A Three-Helix Minibinder on a DOT1 Domain Protein

One tyrosine gives this site much of its character. It sits on a helix with lysines close by, and offers both a flat aromatic ring and a polar hydroxyl. Next to it, a strand presents greasy isoleucines. The target is a DOT1 domain-containing protein from Sulfolobaceae, and the sequence shown may be one domain of it.

Target sequence: MLVPFVPTPDEVAIEMLKCANAKKDDIVLDLGAGNARPLIIAKKQFNVKLAIGVEIDKRLCKEAYEDKSIEIICGDMLTMAPILLPKADILLSYLSTRTNELLEPYILNYGKKGLRVISHDFRYDHLTLYDTKRVKAMGILGETEHIIYCYKL

The binder is a 73-residue minibinder with three helices.

Starting design: QYTEEEKEKILEELIKLMAKRQVEELFADEDDDDEDVEERKKRTYEELVSRFRELFKALPILDQIDELKKALQ

The tyrosine is the target's Y65, and the isoleucines include I72 and I73. Helices 1 and 2 of the binder supply most of the contacts, while the loop before helix 3 reaches the target's K87. Each variant below is compared with the parent, the best design so far. Structures and changes in affinity alike are computed predictions, not measurements.

Variant 1. L55H + L59Y changes two leucines, one on helix 2 and one in the loop after it. Predicted affinity is far lower, and the parent stays. In the parent, L55 lies against the target's L50, I52 and E71, and L59 against I27 and K87. The variant gives no trustworthy pose, so its contacts cannot be read. Polar histidine probably suits the greasy patch at L50 and I52 poorly.

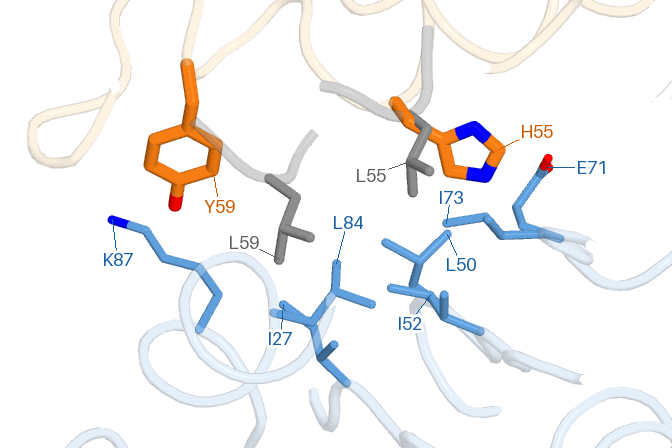
Close-up of L55H + L59Y laid onto the parent's pose, old side chains gray, new ones orange, and target residues including L50, I52 and K87 blue. Dashes in these pictures mark polar contacts in a single prediction; the discussion ignores those that don't recur across predictions.

Variant 2. L48T + E54K + Q64K alters two helix 2 positions and one in the following loop. Predicted affinity is higher, so this becomes the parent. L48 rested against the target's Y65; T48 hydrogen-bonds to it instead, a plausible gain because threonine brings a hydroxyl. Residue 54 has no steady contact either way. K64 keeps Q64's contact with P86 but loses its side-chain hydrogen bonds to the backbone of P82 and I83. The three mutations share the credit.

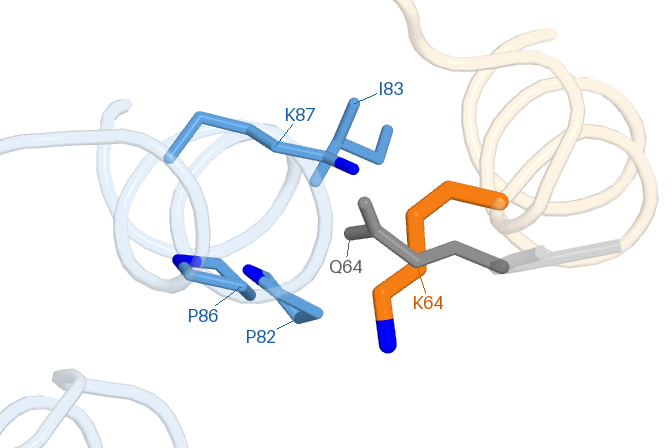
Close-up of Q64K, with the target's P82, I83, P86 and K87.

Variant 3. E12D + E67G touches helix 1 and helix 3. Predicted affinity is higher, and the variant is the new parent. Residue 12 makes no steady contact before or after. E67 lies against the target's I83, whereas G67 only grazes it. Taking a charged side chain away from a greasy isoleucine may help, though E12D came along too.

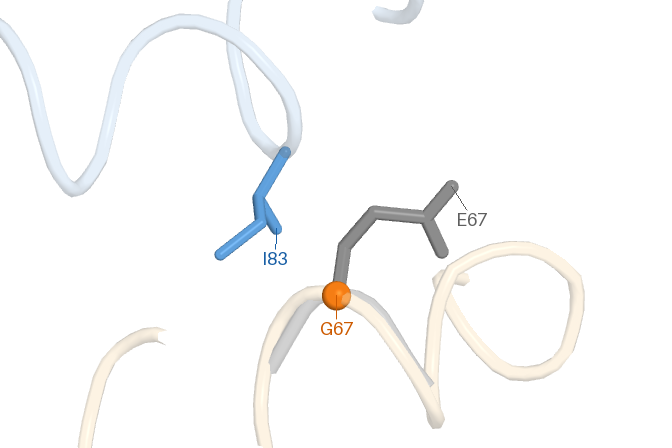
Close-up of E67G, with the target's I83.

Variant 4. E25D + E47L + P60G spans helix 1, helix 2 and the loop. Predicted affinity is about the same, and the parent stays. D25 keeps both the packing and the salt bridge with the target's K58. L47 gives up a salt bridge with K68 and settles against Y65. G60 keeps the hydrogen bond to K87, as might be expected, since the binder's backbone makes it.

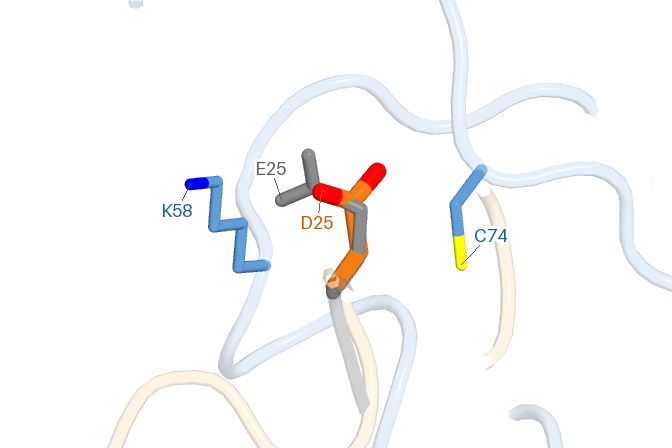
Close-up of E25D, with the target's K58 and C74.

Variant 5. E30D + L59A affects the loop after helix 1 and the loop after helix 2. Predicted affinity is far lower; the parent is kept. E30's salt bridge with the target's K62 shrinks to a slight touch, and A59 loses all of L59's packing against I27, L50, I52 and K87. Alanine is probably too small to fill that space. E25 also loses K58, so the damage is not confined to the mutated residues.

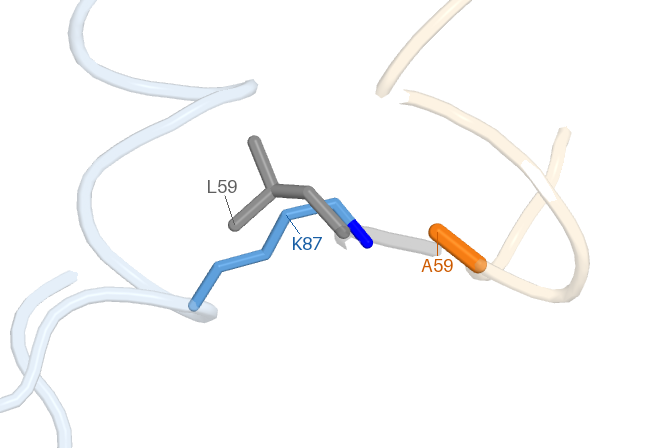
Close-up of L59A, the old binder laid onto the new pose, with the target's K87.

Variant 6. M18S + G67A pairs a helix 1 position with one on helix 3. Predicted affinity is far lower, leaving the parent in place. M18 packs against the target's I73, while G67 only brushes I83. No reliable pose emerges for the variant. Serine, small and polar, is a likely poor match for I73, but the two mutations were not separated.

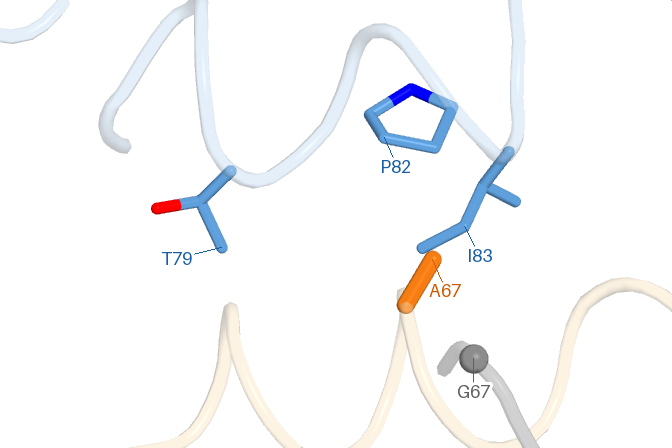
Close-up of G67A laid onto the parent's pose, with the target's T79, P82 and I83.

Variant 7. E47I + T48N replaces neighbors on helix 2. Predicted affinity is lower, and the parent stands. I47 swaps the salt bridge with the target's K68 for a faint touch on Y65. N48 keeps the hydrogen bond to Y65 and adds packing there, while T44 loses its own packing on Y65. The contacts do not settle the cause: E47L gave up the same salt bridge in variant 4 without a drop.

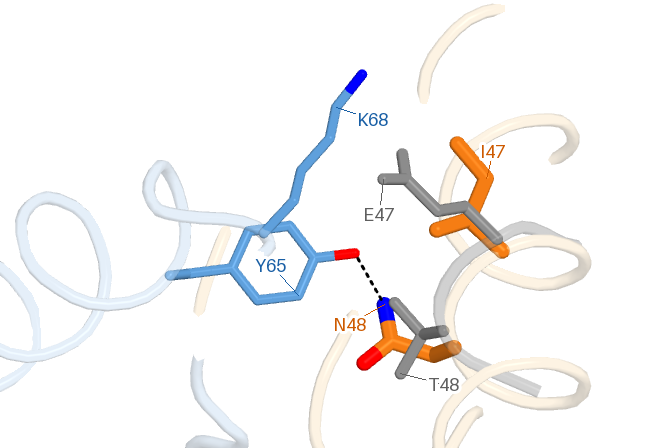
Close-up of E47I + T48N, with the target's Y65 and K68.

Variant 8. Q1N changes the first residue of the chain, in a loop. Predicted affinity is essentially unchanged, and the parent is retained. Neither side chain has a steady contact with the target, which probably explains the indifference.

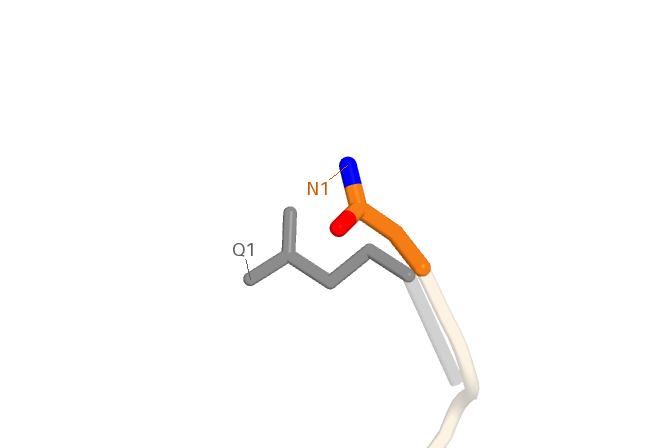
Close-up of Q1N, where no target residue is close enough to be drawn.

Variant 9. M18L + E30K + P60A changes helix 1 and two loops. Predicted affinity is far lower, so the parent holds. L18 scarcely reaches the target's I73. K30 loses the salt bridge with K62, and two positive charges there would be expected to repel. A60 preserves the backbone hydrogen bond to K87. Which mutation costs most remains open.

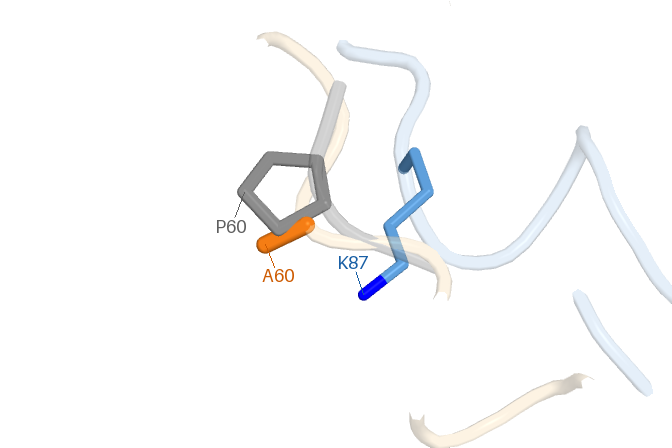
Close-up of P60A, with the target's K87.

Variant 10. L55D + L59V + G67N returns to three positions already seen. Predicted affinity is far lower; the parent does not change. L55 and L59 both pack against the target's L50 and I52, and L55 also meets E71. The variant's pose is too uncertain to interpret. Aspartate would put a negative charge near the acidic E71, a plausible penalty.

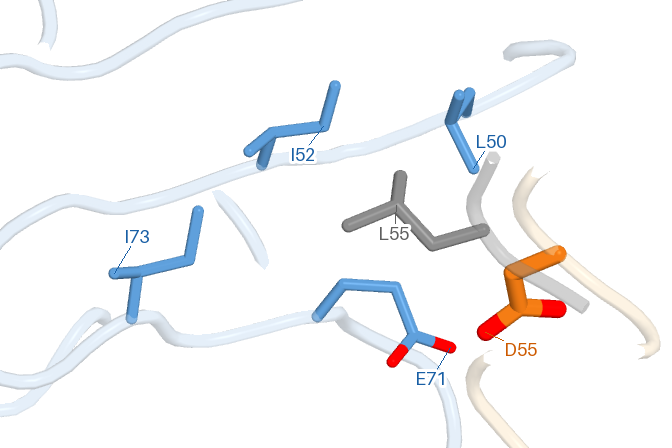
Close-up of L55D laid onto the parent's pose, with the target's L50, I52, E71 and I73.

Variant 11. L26I is a single change on helix 1. Predicted affinity is about the same, and the parent remains. Both side chains pack against the target's K62 and Y65, as their similar size and greasiness would suggest. E25 loses its packing and salt bridge with K58, yet the prediction does not fall.

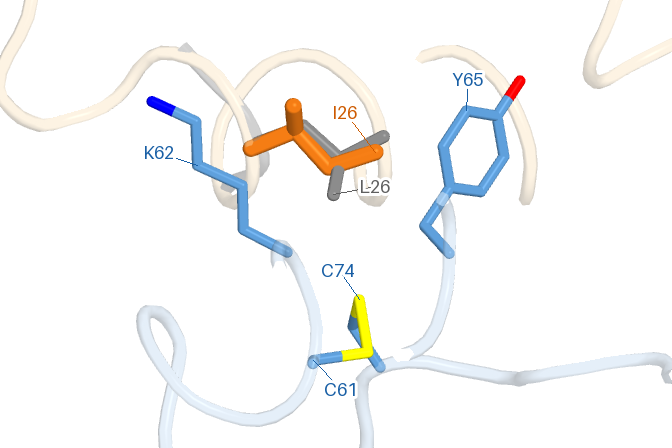
Close-up of L26I, with the target's C61, K62, Y65 and C74.

Variant 12. E47Y + A58I + G67I enlarges one side chain on helix 3 and changes two on helix 2. Predicted affinity is far lower, and the parent is kept. Y47 packs against the target's Y65 and K68, I58 still only skims K49 and L50, and I67 gains packing on I83. Meanwhile M18 loses I73 and T44 loses Y65. The added bulk may disturb the fit elsewhere, though no single mutation can be blamed.

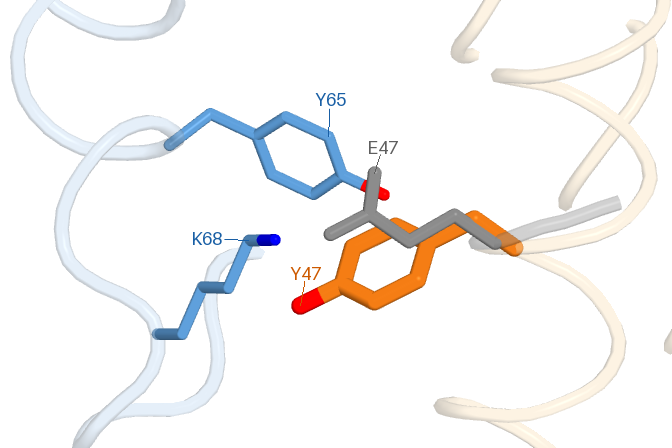
Close-up of E47Y, with the target's Y65 and K68.

Variant 13. R51W + F52L + L55V alters three helix 2 residues. Predicted affinity is far lower; the parent carries on. R51's side chain hydrogen-bonds to the backbone of the target's Y65, D67 and I70, and forms a salt bridge with E71. F52 packs on I73, and L55 on L50, I52 and E71. The model offers no dependable pose for the variant. Tryptophan lacks arginine's charge and most of its hydrogen-bonding capacity, a likely part of the loss.

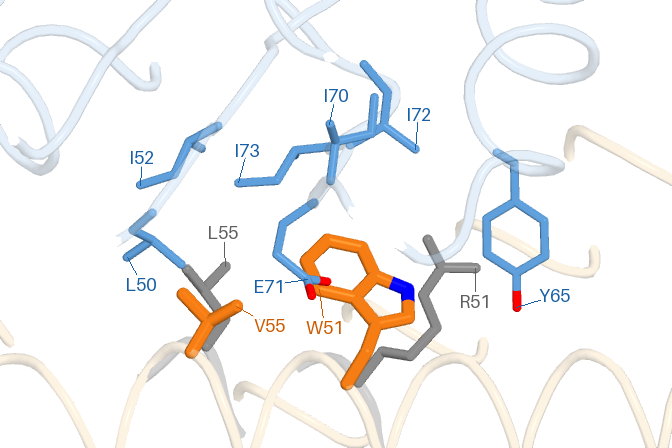
Close-up of R51W + L55V laid onto the parent's pose, with target residues including Y65, I70 and E71.

Variant 14. R51M + A71I joins helix 2 to helix 3. Predicted affinity is far lower, and the parent stays put. A71 merely skims the target's T79 and I83, whereas R51 holds the backbone and E71 contacts just described. Again the pose is not reliable. Uncharged methionine probably cannot replace those polar contacts, but A71I was not tested apart.

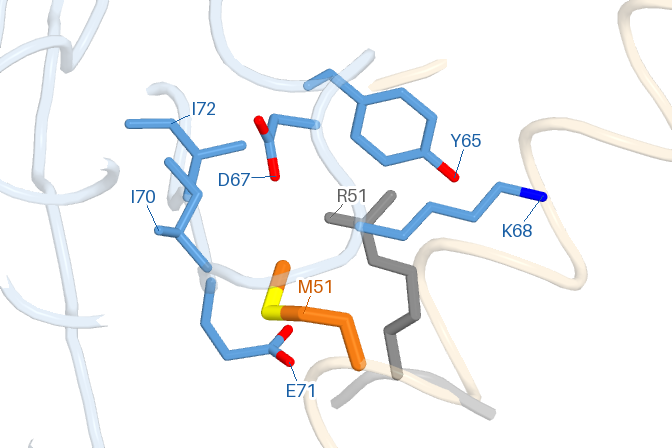
Close-up of R51M laid onto the parent's pose, with target residues including Y65, D67, I70 and E71.

Variant 15. F52A stands alone on helix 2. Predicted affinity is far lower, and the parent is unchanged. F52 packs against the target's I73; A52 has no steady contact. T44 also loses Y65, and I61 loses I83. Here the drop belongs to one mutation, and the likely reason is the missing bulk of the greasy aromatic ring.

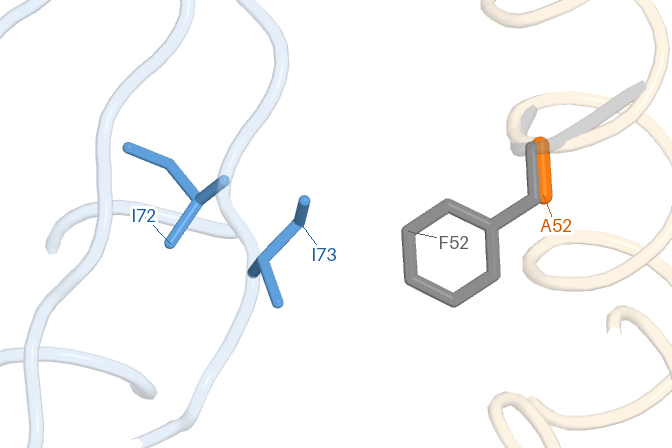
Close-up of F52A, with the target's I72 and I73.

Variant 16. E25T is another single change, on helix 1. Predicted affinity is higher, making this the new parent. T25 gives up the salt bridge with the target's K58 but still packs there, and now meets C74 as well. R51 loses its salt bridge with E71. Uncharged threonine may suit C74 better than glutamate, though the contacts do not fully explain a gain that comes with two lost salt bridges.

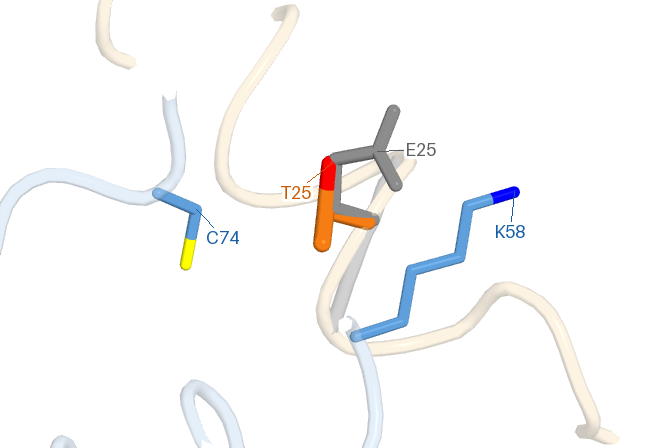
Close-up of E25T, with the target's K58 and C74.

Variant 17. T44I + E47I puts two isoleucines on helix 2. Predicted affinity is about the same, so the parent stays. I44 and I47 both touch the target's Y65 only lightly, and the salt bridge from E47 to K68 is gone. R51 regains its salt bridge with E71 and I61 packs on K87, which may offset those losses.

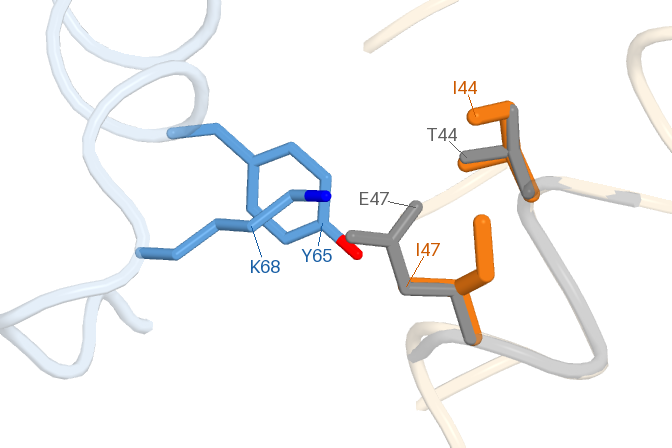
Close-up of T44I + E47I, with the target's Y65 and K68.

Variant 18. A58M + I61E changes the end of helix 2 and the loop beyond it. Predicted affinity is far lower, and the parent is retained. M58 keeps A58's packing on the target's L50 and adds K49. E61 loses I61's light touch on I83 and K87. Elsewhere, T48 and R51 both let go of Y65. A charged glutamate is probably unwelcome beside I83, but the pair was not split.

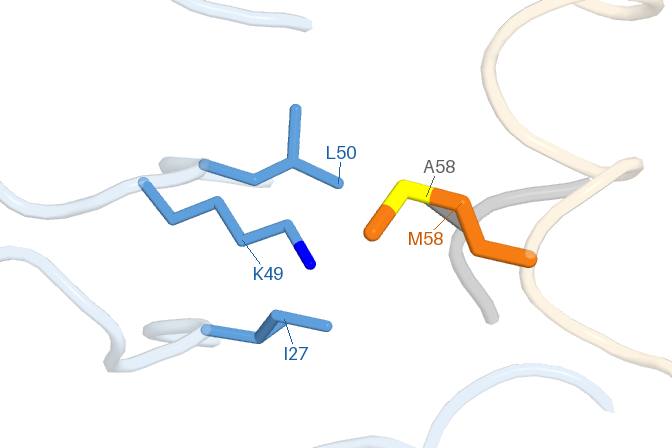
Close-up of A58M, the old binder laid onto the new pose, with the target's I27, K49 and L50.

Variant 19. M18Y + P60M revisits helix 1 and the loop. Predicted affinity is lower, and the parent remains. Y18 leaves the target's I73 for M80, perhaps because its bulky ring fits less well there. M60 keeps the backbone hydrogen bond to K87. R51 regains E71 but loses its hydrogen bonds to the backbone of Y65 and D67.

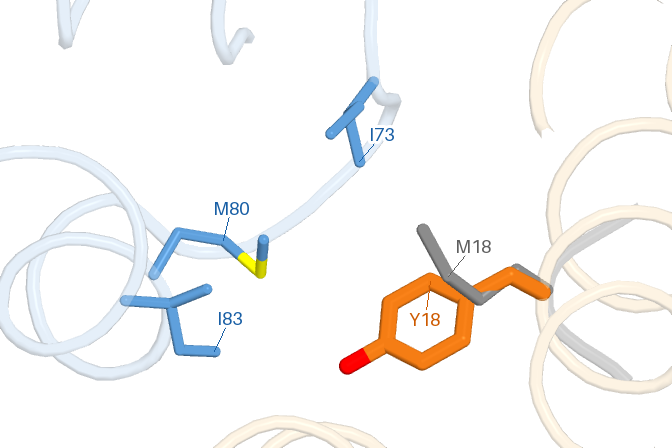
Close-up of M18Y, with the target's I73, M80 and I83.

The best design is therefore variant 16, which carries E12D, E25T, L48T, E54K, Q64K and E67G. Its predicted affinity is far higher than that of the starting design.

Final design: QYTEEEKEKILDELIKLMAKRQVETLFADEDDDDEDVEERKKRTYEETVSRFRKLFKALPILDKIDGLKKALQ

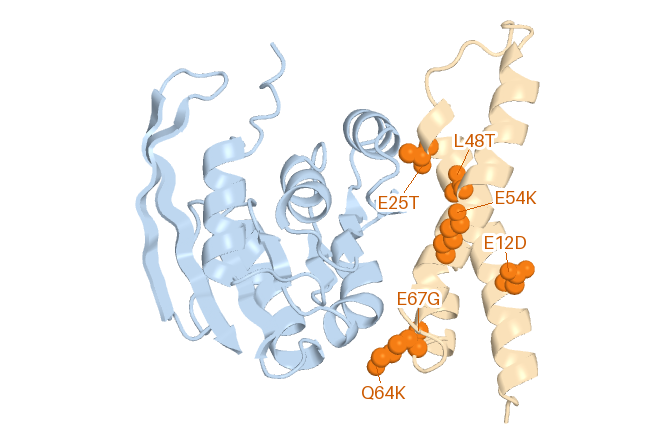
The whole final complex, target pale blue and binder pale orange, with the side chains that differ from the start as orange spheres.

What does this target want from a binder? The predictions favor a greasy core ringed by selected polar contacts. The clearest lesson is F52: a large aromatic side chain against the target's I73, since alanine alone costs a great deal. M18 shares that isoleucine, and serine, leucine and tyrosine all did worse there, though always alongside other mutations. L55 and L59 cover the patch around L50 and I52; every replacement tried fell far short, again in company, so leucine is the safer choice.

Around Y65, the predictions favor R51, whose side chain also reaches nearby backbone, and a small polar residue such as T48. Position 26 accepts leucine or isoleucine. At position 25, threonine beats glutamate in a clean comparison, so a salt bridge with K58 is not essential. E47 seems replaceable in some settings, but not in all. An acid at position 30 can pair with K62; the shorter acid and the lysine tried there both came with large losses, but never alone.

P60's contact with K87 comes from the backbone and survives several side chains. Glycine at 67 is favored, with the caveat that its changes were never isolated. Avoid shrinking the greasy anchors, putting charge among them, or replacing R51 with an uncharged side chain.